# Reshaping a minibinder against ribosomal protein eL31

The starting design was a helical minibinder of 80 residues, set against the large ribosomal subunit protein eL31 from Parvarchaeum. All structures and effects on binding described here were computed, so they are plausible estimates rather than measurements.

Target sequence: MAEQQIITVNMRRGMEKVPPYKKAAAGAKYLRAFIKRHLKATDVKISQDVNNEIFSRGMKNPRPSIRVMCSKDDKKIVTVNLIKQS

Starting binder: HNPDARLVKRQYNIFQRATQQVLKDNPGASKKEKRRLIRKALKKLKKIAVSRIPKSNKNKPDIADVLDDVIEILIDSYVQ

The two are predicted to dock like this:
């Protein structure tokens, strides 16, 4: 039985110290690291709709937060899916 | 209007499809080998994509750098 929870991740802290052209990539890296630490995962699988959302505004101007559904399996692998934003 | 954003988004989708194809073609490969094969394939695609960016585009080096980051993001997303 997989554990599931909804998390809104503020990626701003991960993007503050990077050049503008790297902000979206930094957000994606921060999200993975945050989920791995927060849910004590052995590995994190970021779904493509999450990556698509982070890069939806290009490389320089990502939205600072993202709402995701995290599903942790019995091997402590977390799958992260996008929850639509309003 | 942001042509660099559109280019990065398009290239991200191309890399995503190529990543999926490498995994489909190499189901028995170890995690390490899958990462190596994906990186090799995407680096070739990156080189082609960057070569098509006009030298007059001042962002060309930055786009190339972001595409390297995208490669590692995709590898981390697809290979557990």
């Amino acid at each position: 039985m997989a554990e599931q929870q909804i998390i809104t991740v503020n990626m701003r802290r991960g993007m503050e110290k990077v050049p503008p052209y790297k902000k979206a990539a930094a957000g994606a890296k921060y999200l993975r690291a945050f989920i791995k630490r927060h849910l004590k995962a052995t590995d994190v699988k970021i779904s493509q709709d999450v990556n698509n959302e982070i890069f939806s505004r290009g490389m320089k101007n990502p939205r600072p937060s993202i709402r995701v559904m995290c599903s942790k399996d019995d091997k402590k692998i977390v799958t992260v899916n996008l929850i639509k934003q309003s | 209007h942001n042509p660099d954003a559109r280019l990065v988004k398009r290239q991200y989708n191309i890399f995503q499809r190529a990543t999926q194809q490498v995994l489909k073609d190499n189901p028995g490969a170890s995690k390490k080998e899958k990462r190596r094969l994906i990186r090799k394939a995407l680096k070739k695609l990156k080189k082609i994509a960057v070569s098509r960016i006009p030298k007059s585009n001042k962002n060309k080096p930055d786009i190339a750098d972001v595409l390297d980051d995208v490669i590692e993001i995709l590898i981390d997303s697809y290979v557990q």

The binder's third helix ran from target Tyr21 and Lys22, past Lys29 and Phe55, to Arg32 and Ile46. It offered aspartates to the lysines and laid Val70 and Ile73 against the phenylalanine. From the first helix, binder Tyr12 and Gln16 hydrogen-bonded to target Gln48.

## 1. p.Ala5Gly/p.Asp69Val

Carrying p.Ala5Gly/p.Asp69Val, the binder was predicted to bind worse than the starting design. Binder Asp69 had formed salt bridges with target Lys22 and Lys29, while Ala5, in the first helix, only grazed the target. The variant could not be placed reliably. Losing the charge was a plausible cause, though both substitutions came together.

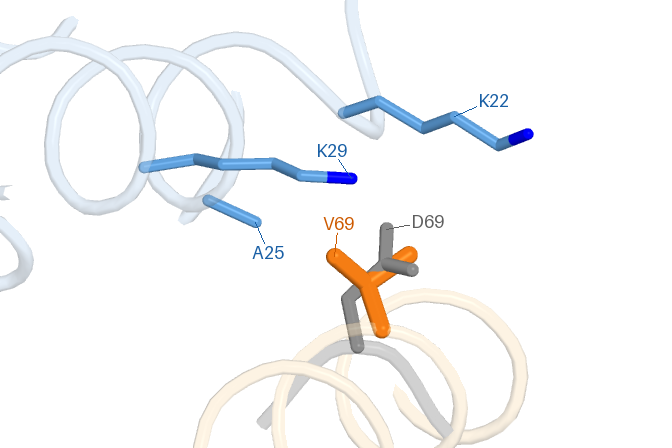
The p.Asp69Val site, with the old side chain gray, the new one orange, and target Lys22, Ala25 and Lys29 blue. Here and below, any dashes link polar atoms that lie close in one sampled model; some don't hold up in repeat predictions, and the text doesn't count them.

## 2. p.Ala5Gly/p.Tyr12Gly

The p.Ala5Gly/p.Tyr12Gly variant's predicted affinity was roughly maintained, and the starting design stayed. Binder position 12 lost its hydrogen bonds to target Gln48 and Asn51, and Ile73 lost its packing. Perhaps in compensation, binder Val8 reached target Phe55, and binder Lys9 and Asn13 reached Asn52. Tolerance of Gly5 here pointed to Val69 as the earlier problem.

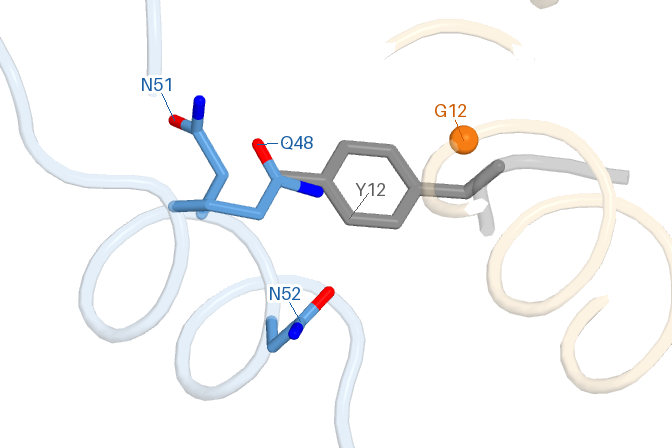
The p.Tyr12Gly site beside target Gln48, Asn51 and Asn52.

## 3. p.Asp65Tyr/p.Ser77Tyr

With p.Asp65Tyr/p.Ser77Tyr, modelled binding was greatly diminished relative to the start. In the third helix, Asp65 had engaged target Tyr21 and Lys22, while Ser77 touched target Ile46 and hydrogen-bonded to Asn51. No trustworthy arrangement emerged, possibly because the bulky rings crowded the interface.

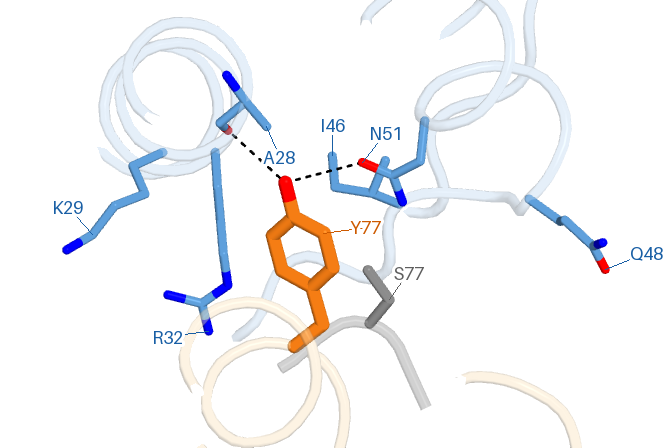
The p.Ser77Tyr site among target Ala28, Lys29, Arg32, Ile46, Gln48 and Asn51.

## 4. p.Ala5Lys/p.Asp69Tyr

Carrying p.Ala5Lys/p.Asp69Tyr, the binder was expected to bind far worse than the start, and its placement was uncertain. The carboxylate facing target Lys22 and Lys29 was gone again, and the new binder lysine may have added repulsion near target Arg57.

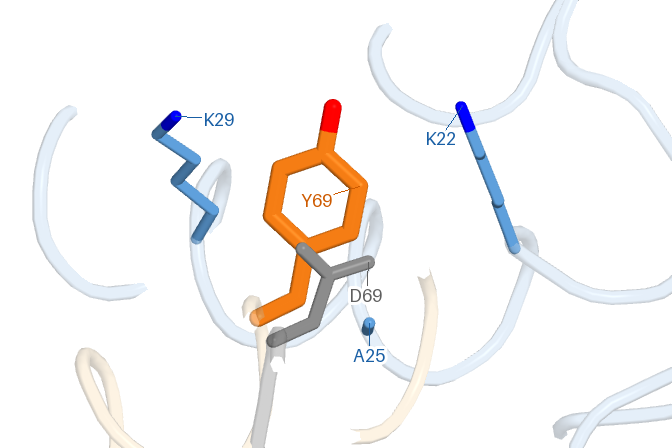
The p.Asp69Tyr site facing target Lys22, Ala25 and Lys29.

## 5. p.Asp65Asn/p.Gln80Lys

The p.Asp65Asn/p.Gln80Lys variant's computed affinity increased greatly, making it the best design so far. Binder Asn65 let go of target Tyr21 and Lys22, while the terminal Lys80 made a backbone hydrogen bond to target Lys45, where glutamine had simply rested.

The whole binder shifted, bringing its Asn2 and Ala5 onto target Pro20 and its Asp4 onto Tyr21. Binder Asp69 lost target Lys22 but kept Lys29. Removing a charge may have allowed this new seating, though neither substitution was tested alone. Both were carried forward.

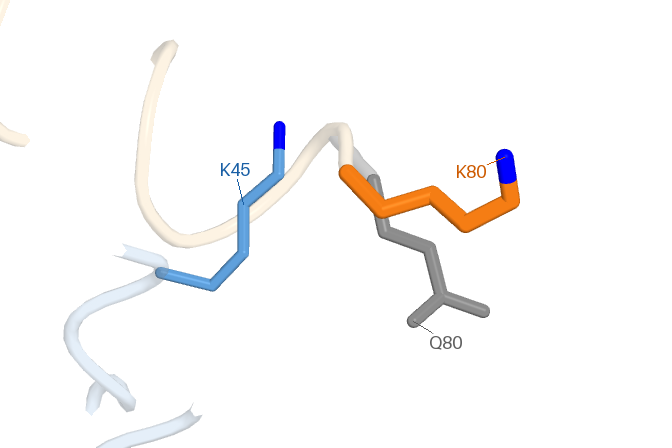
The p.Gln80Lys site beside target Lys45, with the old binder laid onto the new pose.

## 6. p.Asp62Ile/p.Val66Gln

With p.Asp62Ile/p.Val66Gln, predicted binding fell far below that of the best design so far. Both third-helix residues had rested against target Tyr21 and Lys22, with Asp62 adding a hydrogen bond and a salt bridge. The variant found no dependable fit, perhaps because isoleucine could make neither bond and glutamine made a nonpolar contact polar.

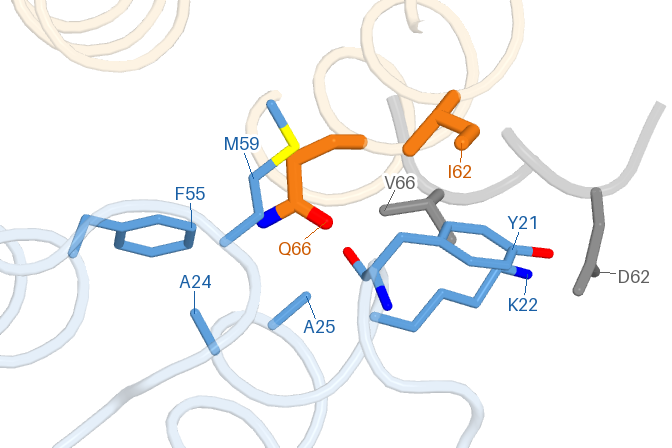
The p.Asp62Ile/p.Val66Gln sites near target Tyr21, Lys22, Phe55 and Met59.

## 7. p.Asp4Lys/p.Gln16Leu

Carrying p.Asp4Lys/p.Gln16Leu, the binder was predicted to bind far worse than the best design so far. Binder Lys4 still leaned on target Tyr21, but Leu16 could not keep glutamine's hydrogen bonds to target Gln48 and Asn52. The binder also left target Pro20 and gained contacts from Gly58 to Lys60, suggesting that the first helix had lost an anchor.

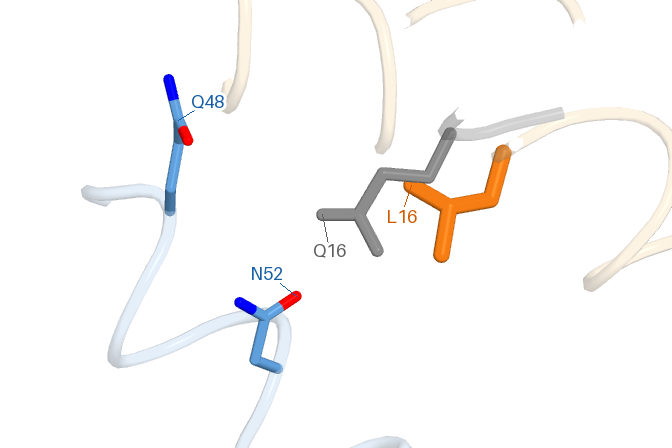
The p.Gln16Leu site beside target Gln48 and Asn52.

## 8. p.Val8Gly/p.Ser77Arg

The p.Val8Gly/p.Ser77Arg variant's modelled affinity decreased sharply, and its position was unresolved. Binder Val8 had only brushed target Tyr21, whereas Ser77 had hydrogen-bonded to target Gln48 and Asn51. Arginine may have been too large there, and glycine may have loosened the first helix.

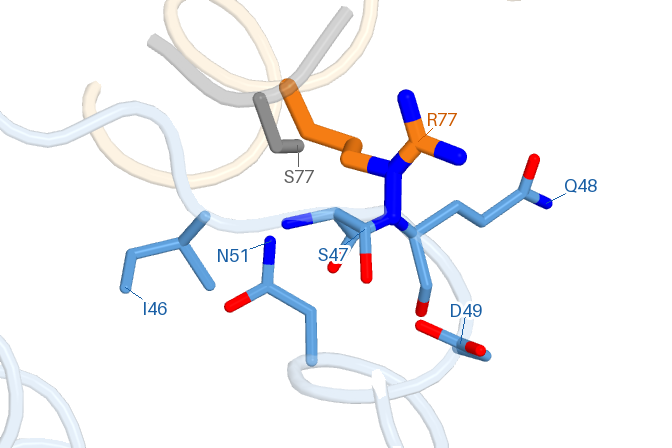
The p.Ser77Arg site among target Ile46, Ser47, Gln48, Asp49 and Asn51.

## 9. p.Tyr12Phe/p.Asp62Gly

With p.Tyr12Phe/p.Asp62Gly, computed binding was greatly diminished, leaving no reliable complex. Binder Tyr12 had hydrogen-bonded to target Gln48 and Asn52, which a phenylalanine side chain cannot do. Gly62 removed the carboxylate that held target Tyr21 and Lys22. Either loss could have mattered.

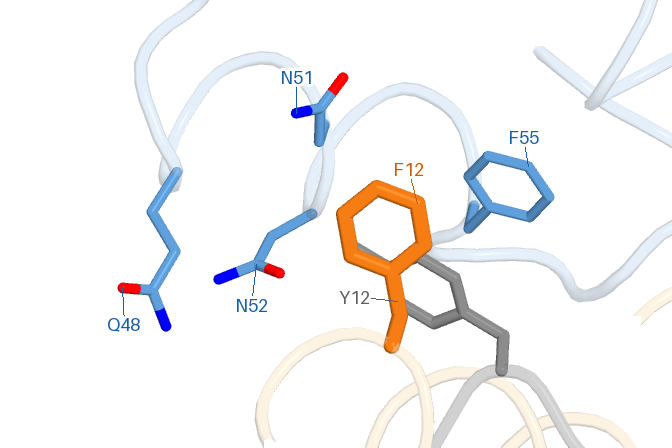
The p.Tyr12Phe site beside target Gln48, Asn51, Asn52 and Phe55.

## 10. p.Val66Tyr/p.Ile73Phe

Carrying p.Val66Tyr/p.Ile73Phe, the binder was expected to bind far worse than the best design so far. Its Val66 had fitted against target Tyr21 and Lys22, and its Ile73 against Ala25 and Phe55. The new contacts were uncertain, but aromatic rings may have been too bulky to let the third helix lie close.

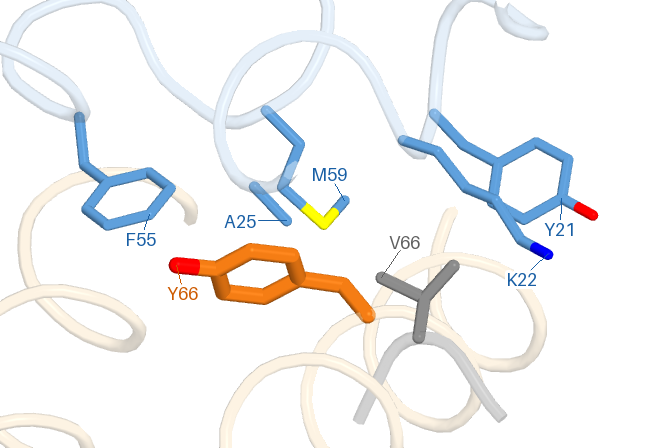
The p.Val66Tyr site among target Tyr21, Lys22, Ala25, Phe55 and Met59.

## 11. p.Tyr12Asn/p.Asp69Leu

The p.Tyr12Asn/p.Asp69Leu variant's predicted affinity decreased steeply, with no convincing placement. The binder gave up both a ring that touched target Phe55 and its salt bridge to target Lys29. Since the starting design had tolerated losing Tyr12, Asp69 was the stronger suspect, although the pose had since changed.

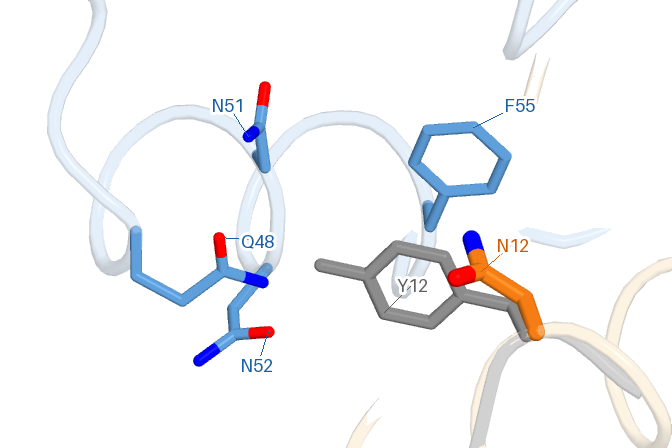
The p.Tyr12Asn site near target Gln48, Asn51, Asn52 and Phe55, with the variant laid onto the earlier pose.

## 12. p.Asn59Lys/p.Ile63His

With p.Asn59Lys/p.Ile63His, modelled binding was much diminished, and the binder's seating became doubtful. Both original third-helix residues had pressed against target Tyr21, and Asn59 also hydrogen-bonded to it. A long cation and a polar ring presumably made a poorer cradle for that tyrosine.

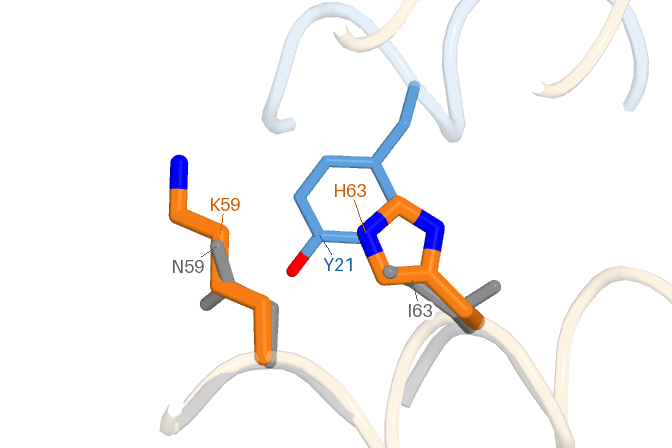
The p.Asn59Lys/p.Ile63His sites around target Tyr21, with the variant laid onto the earlier pose.

## 13. p.Ala5Ser/p.Ser77Thr

Carrying p.Ala5Ser/p.Ser77Thr, the binder was predicted to bind far worse than the best design so far and could not be positioned with confidence. Its Ala5 had nestled against target Pro20 and Tyr21, where a hydroxyl may have been unwelcome. Threonine's extra methyl group may also have crowded target Gln48 and Asn51.

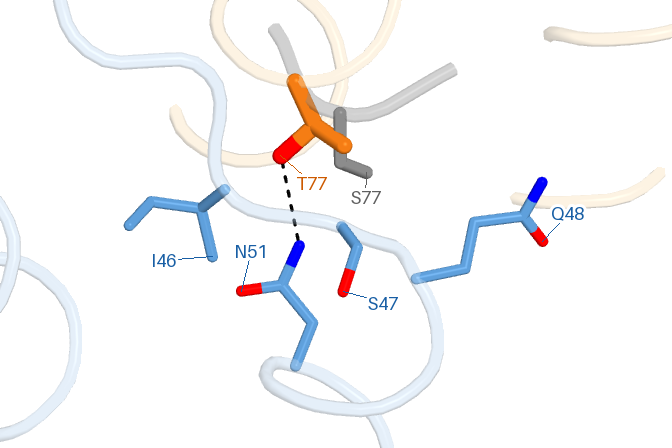
The p.Ser77Thr site among target Ile46, Ser47, Gln48 and Asn51.

## 14. p.Asn2Tyr/p.Lys9Gln

The p.Asn2Tyr/p.Lys9Gln variant's computed affinity decreased. In the binder's opening loop, position 2 left target Pro20 and merely skimmed Lys60. In the first helix, position 9 traded a hydrogen bond to the backbone of target Ser56 for one to that of Met59. Binder Ala5 also lost Pro20, and the new contacts apparently did not make up the difference.

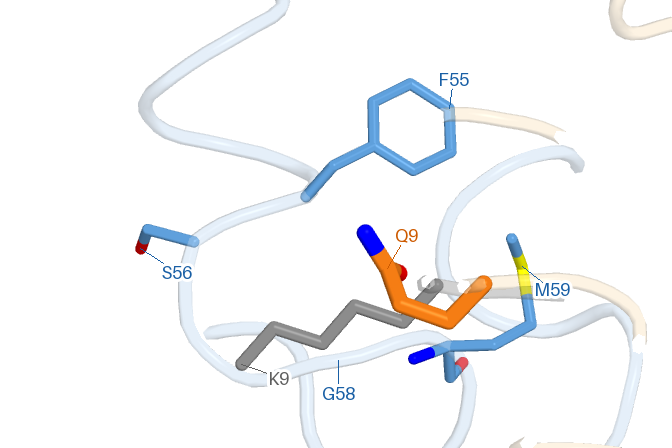
The p.Lys9Gln site near target Phe55, Ser56, Gly58 and Met59.

## 15. p.His1Arg/p.Lys31Arg

With p.His1Arg/p.Lys31Arg, predicted binding was greatly diminished. Neither original residue had consistently touched the target. Binder Arg1 now grazed target Lys60, and Arg31, in the second helix, brought positive charge near target Lys45. Repulsion was possible, but a similar approach by binder Arg35 disappeared, so the contacts did not explain so large a drop.

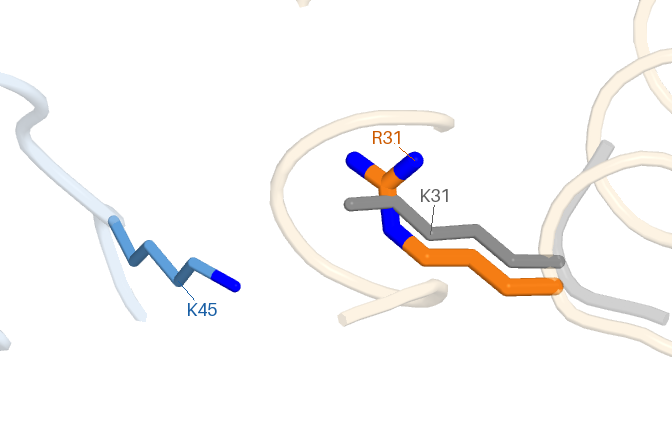
The p.Lys31Arg site near target Lys45.

## 16. p.Ser77Gly/p.Lys80Gln

Carrying p.Ser77Gly/p.Lys80Gln, the binder was predicted to bind better than the best design so far, and both substitutions were kept. Gly77 gave up serine's hydrogen bonds to target Gln48 and Asn51, while the restored Gln80 kept the bond to target Lys45 and added one to the backbone of Ile46.

Binder Ile73 gained contact with target Ala28 and Asn51, and binder Arg35 no longer sat near target Lys45. Glycine may have let the helix settle closer, though its share could not be separated from glutamine's.

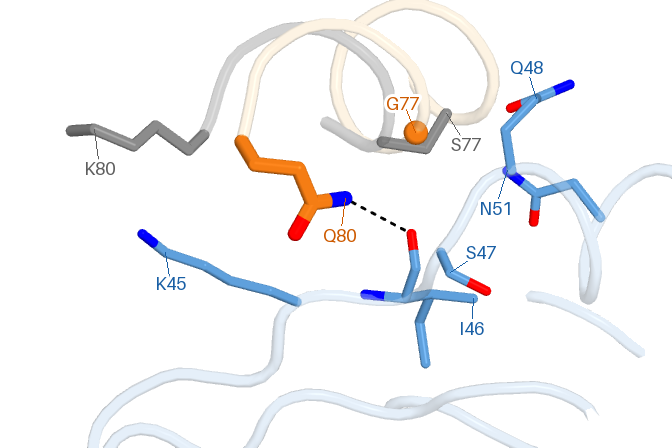
The p.Ser77Gly/p.Lys80Gln sites beside target Lys45, Ile46, Ser47, Gln48 and Asn51.

## The final design and what eL31 wants

Variant 16 was the best design overall, with far better predicted binding than the start. Because position 80 returned to glutamine, the net change was just p.Asp65Asn/p.Ser77Gly.

Final binder: HNPDARLVKRQYNIFQRATQQVLKDNPGASKKEKRRLIRKALKKLKKIAVSRIPKSNKNKPDIANVLDDVIEILIDGYVQ

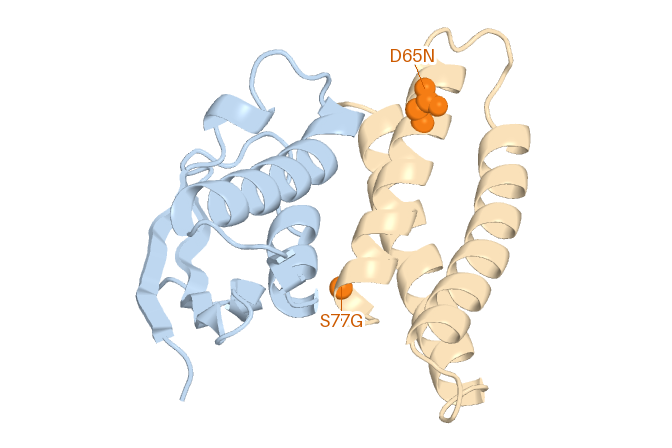
The final complex, with the target pale blue, the binder pale orange and p.Asp65Asn/p.Ser77Gly marked by orange spheres.

The predictions favored a third helix with Asp62, Asp69 and Asp76 opposite target Lys22, Lys29 and Arg32, alongside a neutral residue at binder position 65. Aliphatic Val66, Val70 and Ile73 supplied the packing, the latter two against target Phe55. Binder Asn2, Asp4, Ala5, Asn59 and Ile63 enclosed target Pro20 and Tyr21, while binder Tyr12 and Gln16 offered hydrogen bonds to target Gln48 and Asn52. At the binder's tail, the preferred combination was a tiny residue at 77 and a glutamine reaching the target backbone.

Because substitutions came in pairs, these preferences remained inferences. The predictions disfavored designs that removed the acids at binder positions 62 or 69, put aromatic rings at 66 and 73, went larger than serine at 77, or disturbed the close fit around target Pro20 and Tyr21.